The site on this target sets a mixed chemical problem. Hydrophobic side chains lie beside acidic and basic ones, with polar groups and exposed backbone between them, so a binder has to cover greasy surface without leaving charges and hydrogen-bonding groups badly matched. The target is pyridoxamine 5'-phosphate oxidase from Methanospirillum, possibly a single domain of it. The binder is an antibody Fv, made of a heavy and a light variable domain. All the structures and binding outcomes described here are computed, and none has been measured.

Target sequence: MTQITEFFKPGTTVNIATIDDGLPRVRPFQFQFESDGKLFFCTAKTKDVYNQLTKNPAIEFVATSPEYVTMRVSGKVTFTDDKNLKEKILSGNELIKTIYQTSDNPVFTLFYLDHGSVKISTMTGEPDKYLTF

Starting design: VH: DVQLQESGPSLVKPSQTLSLTCSVTGDSITSSAWSWIRKFPGNRLEYMGYVLSDGSTYYNPSLKSRISITRDTSKNQYYLDLNSVTTEDTATYYCANAALAYWGQGTLVTVSA VL: DIVLTQSPATLSVTPGNSVSLSCRASQSEDAIIHWYQQKSHESPRLLIKYTEILESGIPSRFRGRGRGTRFRLSINSVETEDFGMYFCQQVSVRQFTFGGGTKLEIK

Structure prediction before any mutation:
């Protein structure tokens, strides 16, 4: 987990791939935070991605650092409406707070990855690294 | 209660900078995020941008080279500067909180030679 | 950029009748849609937030619905105070875009 959270800081943009009736879909998300071994993101229940993930929770996401280190993470997500976690996002991300306003917002939801596979690649010619969590 | 009031010139010449002030009462401008919106003749609205409580800004890409939103926390005011205006910038300008729940009354700015 | 197309541009209605206003996004961006009313000589007023949630103090005759690229605002039994402009707005982390508006006027 430490290697993942050293790479993915709060606010890091990742591109998350989802499955829509067998078709790939991808869009950017902001990584929010790690808590208790979980990697958190947020979305709205009115979005297509929410329907995609509730039907098939398998994801893969990728980000590349300014130093051209690429981290690819795959696993299955779980949704939560936990008020304390929602408050943590809103207090730490004013743009998200501007959008959703309060933790009582019924369409505001979180999803997290609590275990998965990680592939780390660089532009140095070194072998790829493989981790799990 | 939060109240917002726009002020500034009602007439600006082409190529000049349009500068407006929003005075906020009932809340500190450093505790919230604040925005500018304009309404063109013909009733079209355009979201112009916002400033967050930490001072960071978002600008509509269509305006990004011309727009600046700044604050003066000692006066509890925030400002709109729109550079190099043309007659197409004629609009009613509104300040509002970022949630768009509280709006100023609006001020008509005409850009004309 | 996302374009929101509202239709019709103008809608004439006799008070007491019901209407439905359309807002369509040019592409699906998994957007959040809000609806605003603006009466003559007034500032815009938030009516519906997050596609379907009524803002506090807004009459229950207003209803929002939609998904993907297609969104609607319904007004059941239009009252005389409902005439004016109606705007949809798309909000996301990267875009804050208004539709072109629908004018609701007396028939």
């Amino acid at each position: 987990m430490t290697q993942i959270t050293e790479f993915f800081k709060p606010g890091t943009t990742v591109n998350i791939a989802t499955i829509d009736d067998g078709l790939p879909r991808v869009r950017p998300f902001q990584f929010q935070f790690e808590s208790d071994g979980k990697l958190f993101f947020c979305t709205a229940k009115t979005k297509d991605v929410y329907n995609q993930l509730t039907k098939n929770p398998a994801i893969e996401f990728v980000a590349t650092s300014p130093e051209y280190v690429t981290m690819r993470v795959s696993g299955k997500v779980t949704f939560t409406d936990d008020k304390n976690l929602k408050e943590k996002i809103l207090s730490g991300n004013e743009l998200i707070k501007t959008i959703y306003q309060t933790s009582d917002n019924p369409v505001f939801t979180l999803f997290y990855l609590d275990h998965g596979s990680v592939k780390i690649s660089t532009m140095t010619g070194e072998p790829d690294k493989y981790l799990t969590f | 209660d939060v109240q917002l009031q726009e002020s500034g010139p009602s007439l600006v010449k082409p190529s000049q900078t349009l500068s407006l002030t929003c005075s906020v009462t009932g809340d500190s401008i450093t505790s919230s995020a604040w925005s500018w919106i304009r309404k063109f003749p013909g009733n079209r609205l355009e979201y112009m941008g916002y400033v967050l409580s930490d001072g960071s800004t978002y600008y509509n890409p269509s305006l990004k080279s011309r727009i600046s939103i700044t604050r003066d926390t000692s006066k509890n005011q925030y400002y709109l500067d729109l550079n190099s205006v043309t007659t197409e910038d004629t609009a009613t300008y509104y300040c509002a909180n970022a949630a768009l729940a509280y709006w100023g009354q609006g001020t008509l700015v005409t850009v004309s030679a | 950029d996302i374009v929101l197309t509202q239709s019709p541009a103008t809608l004439s209605v006799t008070p007491g009748n019901s209407v439905s206003l359309s807002c369509r996004a040019s592409q699906s961006e998994d957007a959040i849609i809000h609806w605003y009313q603006q009466k003559s000589h007034e500032s815009p007023r938030l009516l519906i937030k997050y596609t379907e949630i009524l803002e506090s103090g807004i009459p229950s005759r207003f209803r929002g619905r939609g998904r993907g690229t297609r969104f609607r605002l319904s007004i059941n039994s239009v009252e005389t105070e409902d005439f004016g402009m109606y705007f949809c707005q798309q909000v996301s982390v990267r875009q804050f875009t208004f539709g072109g508006g629908t004018k609701l006027e007396i028939k």

Residues are numbered sequentially along each chain shown, not by an antibody scheme. On the target, a helix presents E94, L95, T98, I99 and Y100, with Q101, N105, P106 and V107 in the loop after it. The loop K45 to K47 and the strand residues T13, P28 and Q30 complete the surroundings.

In the starting model, the heavy chain lies over the start of that helix: heavy Y50 covers L95, heavy L52 rests against E94, and heavy S53 hydrogen-bonds to E94. The light chain covers its far end, where light Y50 contacts I99, Y100, N105 and V107, and light I53 meets P106 and V107. This design is the first baseline.

Round 1: light I53V

The mutation is light I53V, in CDR-L2. It is a poorer predicted binder, and the baseline stays. Light I53 nestles against the target's P106 and V107, a small hydrophobic patch. With valine the model gives no reliable placement, so the new contacts cannot be read. A likely reason is size: valine is also hydrophobic but smaller, and may fill the patch less well.

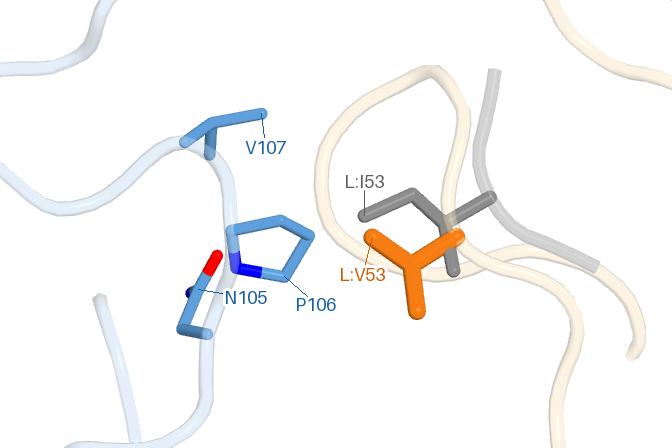
Close-up of light I53V beside target residues N105, P106 and V107, with the old side chain gray, the new one orange and the target blue. Dashes in these pictures mark polar contacts in a single prediction; a bond that most other predictions lack is treated as absent in the text.

Round 2: heavy L52R and heavy S53Y

Two neighboring CDR-H2 residues change together, heavy L52R and heavy S53Y. The pair is predicted to bind worse than the baseline, which is kept. Before the change, heavy L52 lies against the target's E94, and heavy S53 hydrogen-bonds to E94 through both its side chain and its backbone. The pair has no dependable modelled pose. Arginine's positive charge might be expected to suit E94, so charge alone does not explain the result, and the two mutations cannot be separated.

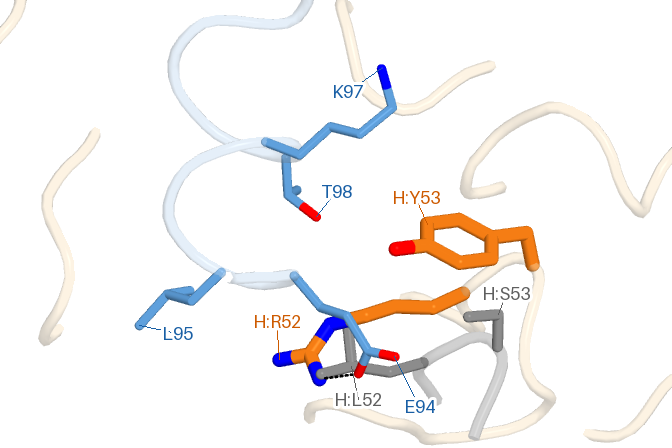
Close-up of heavy L52R and heavy S53Y with target residues E94, L95, K97 and T98.

Round 3: light Y50G

Light Y50G, in CDR-L2, removes a whole side chain. The variant is expected to be a much weaker binder, so the baseline carries on. Light Y50 lies across the target's I99, Y100, N105 and V107, and its side chain also hydrogen-bonds to N105 and to the backbone of I99 and Y100. Glycine has neither a ring nor a hydroxyl to replace any of this, which probably accounts for the loss, although the variant's own pose is uncertain.

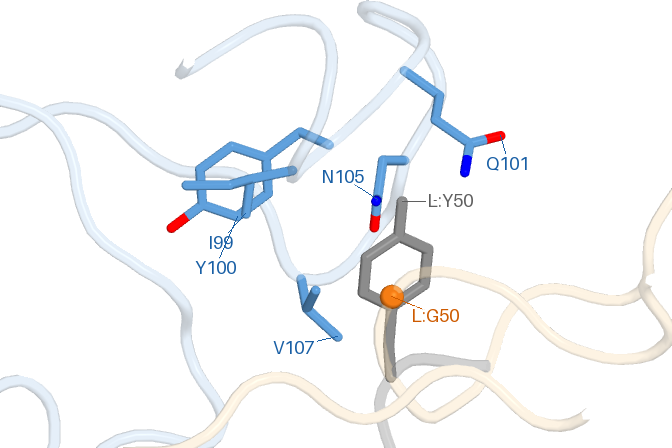
Close-up of light Y50G with target residues I99, Y100, Q101, N105 and V107.

Round 4: light Y50K

The same position now receives lysine, light Y50K. This too is a far poorer predicted binder, and the baseline does not move. Lysine is long and can hydrogen-bond, but it is charged and has no aromatic ring. The contacts at stake are those of the previous round, and again the model does not settle on a trustworthy pose. The inference is that length and polarity do not make up for a flat aromatic surface here.

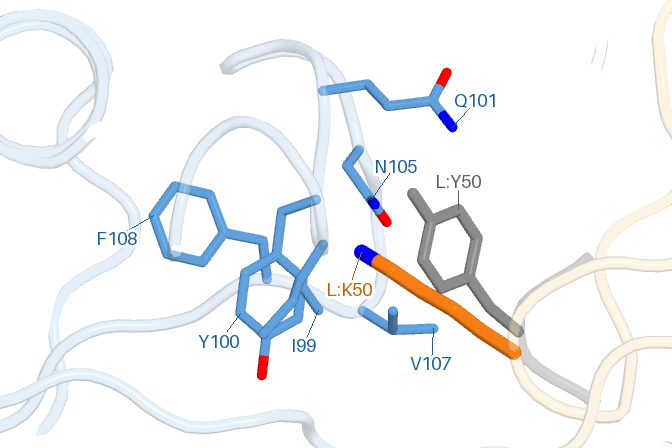
Close-up of light Y50K, laid onto the earlier design's pose, with target residues I99, Y100, Q101, N105, V107 and F108.

Round 5: light F96R

Light F96R, in CDR-L3, replaces an aromatic side chain with a long, positively charged one. The variant is a better predicted binder and becomes the new baseline. Light F96 only grazes the target's L95, whereas light R96 hydrogen-bonds to T98. Heavy L52, itself unchanged, now touches L95 as well as E94. The gain plausibly comes from exchanging a slight hydrophobic contact for a polar one that suits threonine.

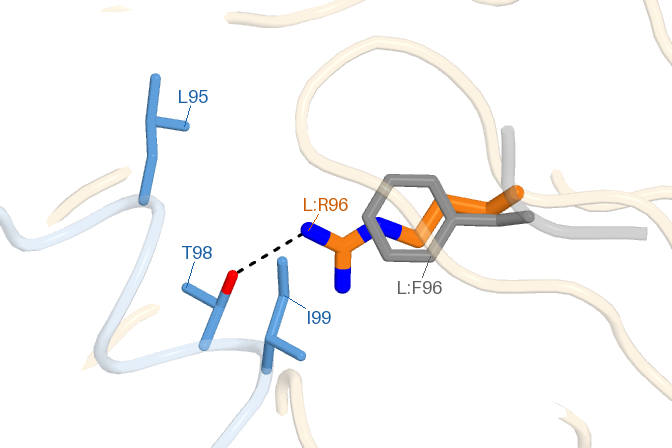
Close-up of light F96R with target residues L95, T98 and I99.

Round 6: heavy A99H

Heavy A99H puts a bulky ring into CDR-H3. It is predicted to bind far worse, leaving the baseline as it is. Heavy A99 is a small residue resting against the target's Q101. No confident arrangement emerges for histidine, so its contacts are unknown. Size offers a reasonable guess: a side chain this much larger than alanine may not fit where alanine does.

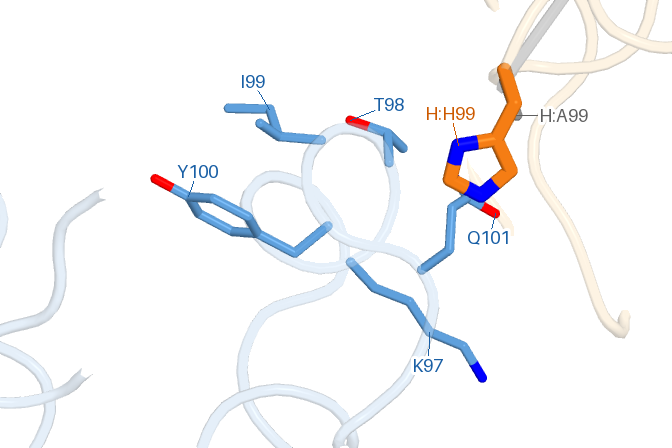
Close-up of heavy A99H, laid onto the earlier design's pose, with target residues K97, T98, I99, Y100 and Q101.

Round 7: heavy L52D

Heavy L52D places an acid in CDR-H2. The result is a much weaker expected binder, and the baseline stands. In the baseline, heavy L52 covers the target's L95 and lies against E94. Aspartate gives up the hydrophobic surface and brings a negative charge towards a residue that is already negative, with heavy D54 also close by. Both effects probably count against it, though the variant's pose is not reliable enough to show how.

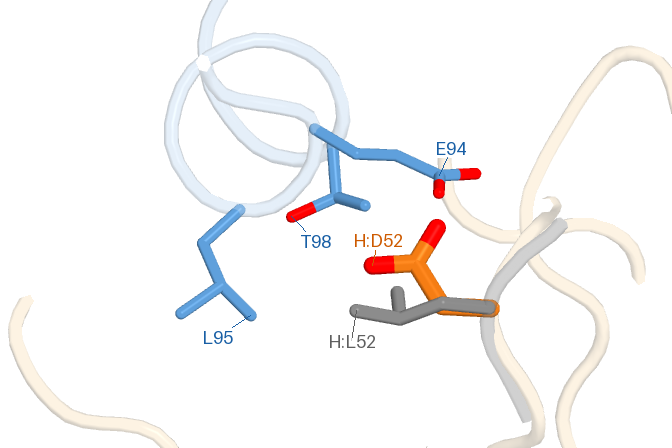
Close-up of heavy L52D, laid onto the earlier design's pose, with target residues E94, L95 and T98.

Round 8: heavy S53Y, light Y50D and light R96G

Three mutations arrive together: heavy S53Y in CDR-H2, light Y50D in CDR-L2 and light R96G in CDR-L3. The combination is a far poorer predicted binder, and the baseline is retained. At stake are heavy S53's hydrogen bonds to the target's E94, light Y50's broad contact with I99, Y100, N105 and V107, and light R96's hydrogen bond to T98. Aspartate lacks tyrosine's ring and glycine lacks any side chain to reach T98, but the blame cannot be divided among the three.

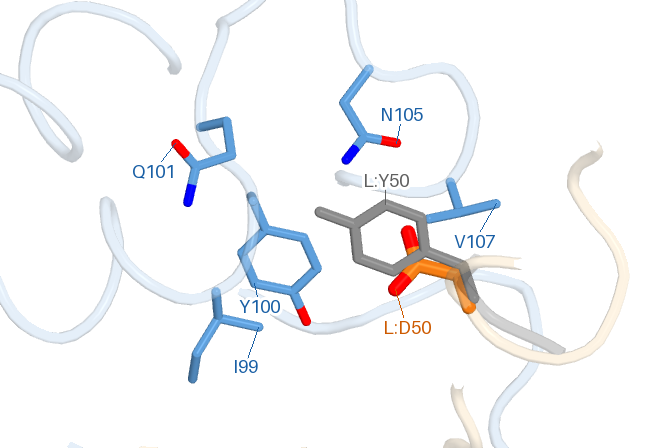
Close-up of light Y50D, laid onto the earlier design's pose, with target residues I99, Y100, Q101, N105 and V107.

Round 9: heavy L52H, light E52N and light R96Y

Another triple change follows: heavy L52H in CDR-H2, light E52N in CDR-L2 and light R96Y in CDR-L3. Computed binding is again much worse, so the baseline holds. The residues replaced are heavy L52, on the target's E94 and L95; light E52, against T46; and light R96, hydrogen-bonded to T98. Histidine is more polar than leucine and may suit L95 less, but without a settled pose or single variants this remains a suspicion.

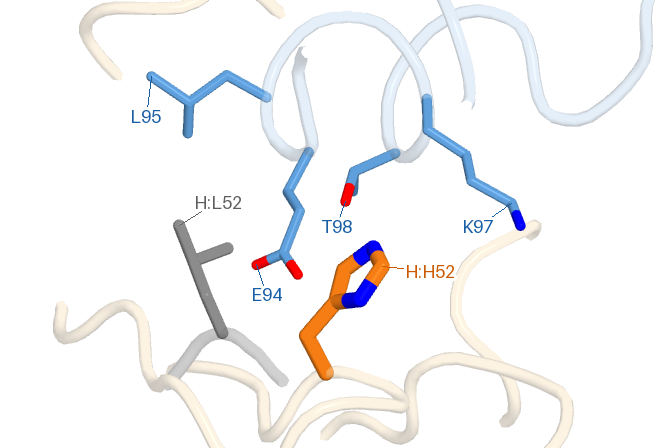
Close-up of heavy L52H with target residues E94, L95, K97 and T98.

Round 10: heavy S32N and heavy A99S

The heavy chain takes two small changes, S32N in CDR-H1 and A99S in CDR-H3. Together they are predicted to bind far worse, and the baseline is unchanged. Heavy S32 has only marginal contact with the target's E94, while heavy A99 sits on Q101. Serine is just slightly larger than alanine but more polar. The contacts do not explain so large a drop, and neither mutation can be singled out.

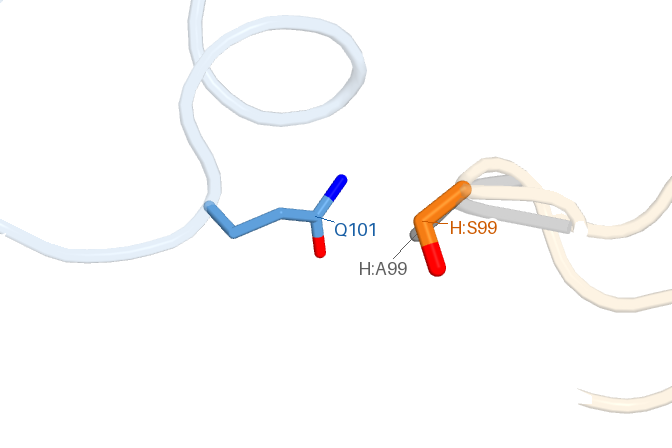
Close-up of heavy A99S, laid onto the earlier design's pose, with target residue Q101.

Round 11: light R94Y

Light R94Y, in CDR-L3, exchanges a charged side chain for an aromatic one. It is expected to be a far stronger binder and is the new baseline. Light R94 has no lasting contact with the target. Light Y94 hydrogen-bonds to T13 and lies against both T13 and P28, strand residues on the target. A ring that can cover proline and a hydroxyl that can pair with threonine plausibly explain the gain.

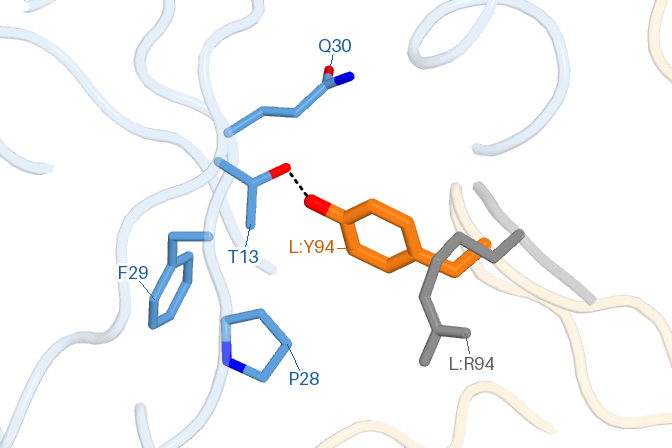
Close-up of light R94Y with target residues T13, P28, F29 and Q30.

Round 12: heavy A101D

Heavy A101D introduces a negative charge into CDR-H3. Predicted binding is about the same, so the baseline is not replaced. Heavy A101 makes no steady contact with the target, and heavy D101 does little more than brush Q101. With so little interaction either before or after, a near-neutral result is unsurprising.

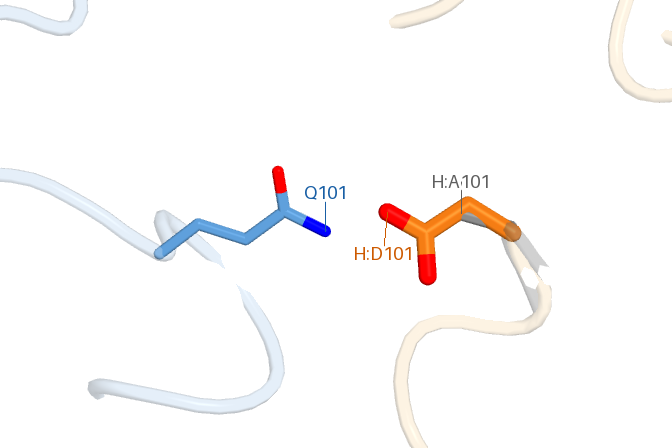
Close-up of heavy A101D with target residue Q101.

Round 13: heavy S32N and light T51Q

Heavy S32N, in CDR-H1, is paired with light T51Q, in CDR-L2. The pair is a better predicted binder and becomes the baseline. Heavy N32 touches the target's E94 no more than serine does. Light T51 scarcely meets T46, whereas the side chain of light Q51 hydrogen-bonds to both the side chain and the backbone of T46. Nearby, the light Y50 backbone also bonds to T46, light E52 contacts T46, and light I53 reaches V107. The contacts point to glutamine's longer polar side chain, but no single variant confirms it.

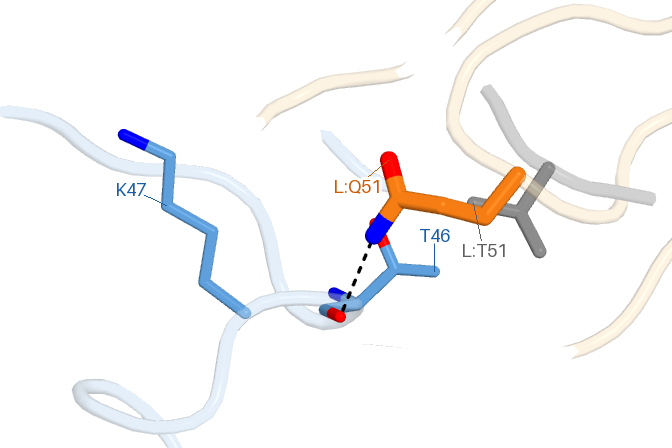
Close-up of light T51Q with target residues T46 and K47.

Round 14: light I32L, light E52I and light I53L

Three light-chain residues change at once: I32L in CDR-L1, and E52I and I53L in CDR-L2. The trio is predicted to bind better and is carried forward. Light L32 keeps the target's K47 and Y100 but gives up A44. Light I52 holds T46 and adds V107, while light L53 holds V107 and adds P106. Light R67 loses a hydrogen bond to the backbone of K47. Greater hydrophobic cover around P106 and V107 may outweigh these losses, though the three contributions are not separated.

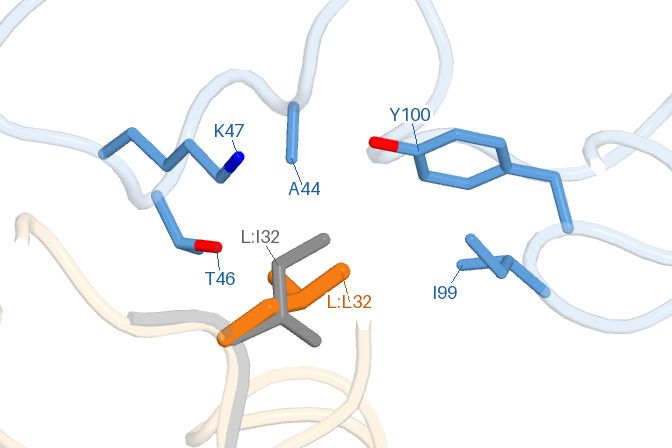
Close-up of light I32L with target residues A44, T46, K47, I99 and Y100.

Round 15: light V93L

Light V93L enlarges a hydrophobic side chain in CDR-L3. The outcome is roughly level with the baseline, which therefore stays. Light V93 touches the target's Q30 and L95, and light L93 adds I96 and I99. Meanwhile light Y94 loses its contact with P28. The gain and the loss may offset each other.

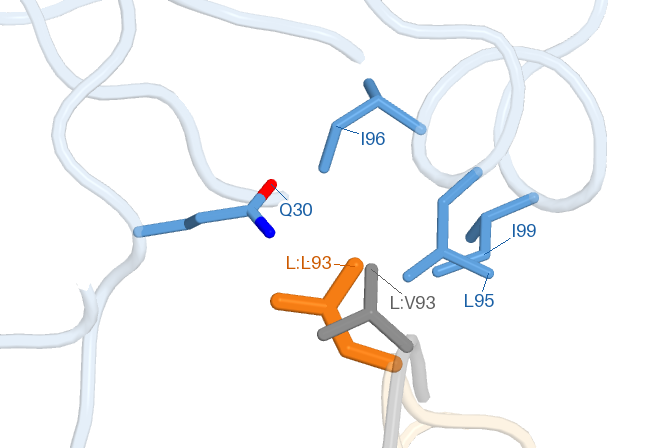
Close-up of light V93L with target residues Q30, L95, I96 and I99.

The overall best

The best design is the one from round 14. It is expected to be a far stronger binder than the starting design, and its modelled interface is confident.

Final design: VH: DVQLQESGPSLVKPSQTLSLTCSVTGDSITSNAWSWIRKFPGNRLEYMGYVLSDGSTYYNPSLKSRISITRDTSKNQYYLDLNSVTTEDTATYYCANAALAYWGQGTLVTVSA VL: DIVLTQSPATLSVTPGNSVSLSCRASQSEDALIHWYQQKSHESPRLLIKYQILLESGIPSRFRGRGRGTRFRLSINSVETEDFGMYFCQQVSVYQRTFGGGTKLEIK

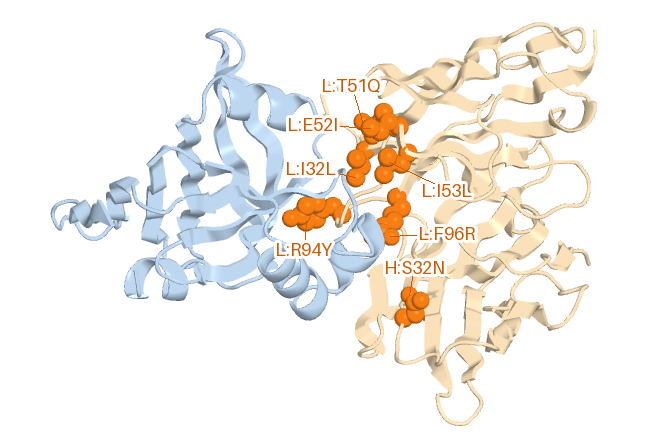
The whole final complex, with the target pale blue, the binder pale orange and the side chains that differ from the start shown as orange spheres.

What this target wants from a binder

The predictions favor a light chain that does much of the work. At light 50 they favor tyrosine, whose ring and hydroxyl serve I99, Y100, N105 and V107 together; glycine and lysine each fail alone, and aspartate fails in company. At light 94 they favor an aromatic residue with a hydroxyl, to meet T13 and P28. At light 96, arginine suits T98 better than phenylalanine does, while glycine and tyrosine appear only in losing combinations.

Around P106 and V107, the predictions favor full-sized hydrophobic side chains at light 53, where valine falls short. Leucine there, like isoleucine at light 52, gains only as part of a trio. Glutamine at light 51 looks suited to T46, with the doubt that it arrived alongside a heavy-chain change.

On the heavy chain, the predictions favor leucine at 52, against L95 and E94. Aspartate there is clearly unfavorable, and arginine and histidine lose only in combinations. Serine at heavy 53 hydrogen-bonds to E94 and is best kept, although tyrosine was never tried there alone. Heavy 99 appears to want a small residue: histidine does badly, and serine does too, though alongside another mutation. The things to avoid are added negative charge near E94, bulk against Q101, and the loss of the aromatic ring at light 50.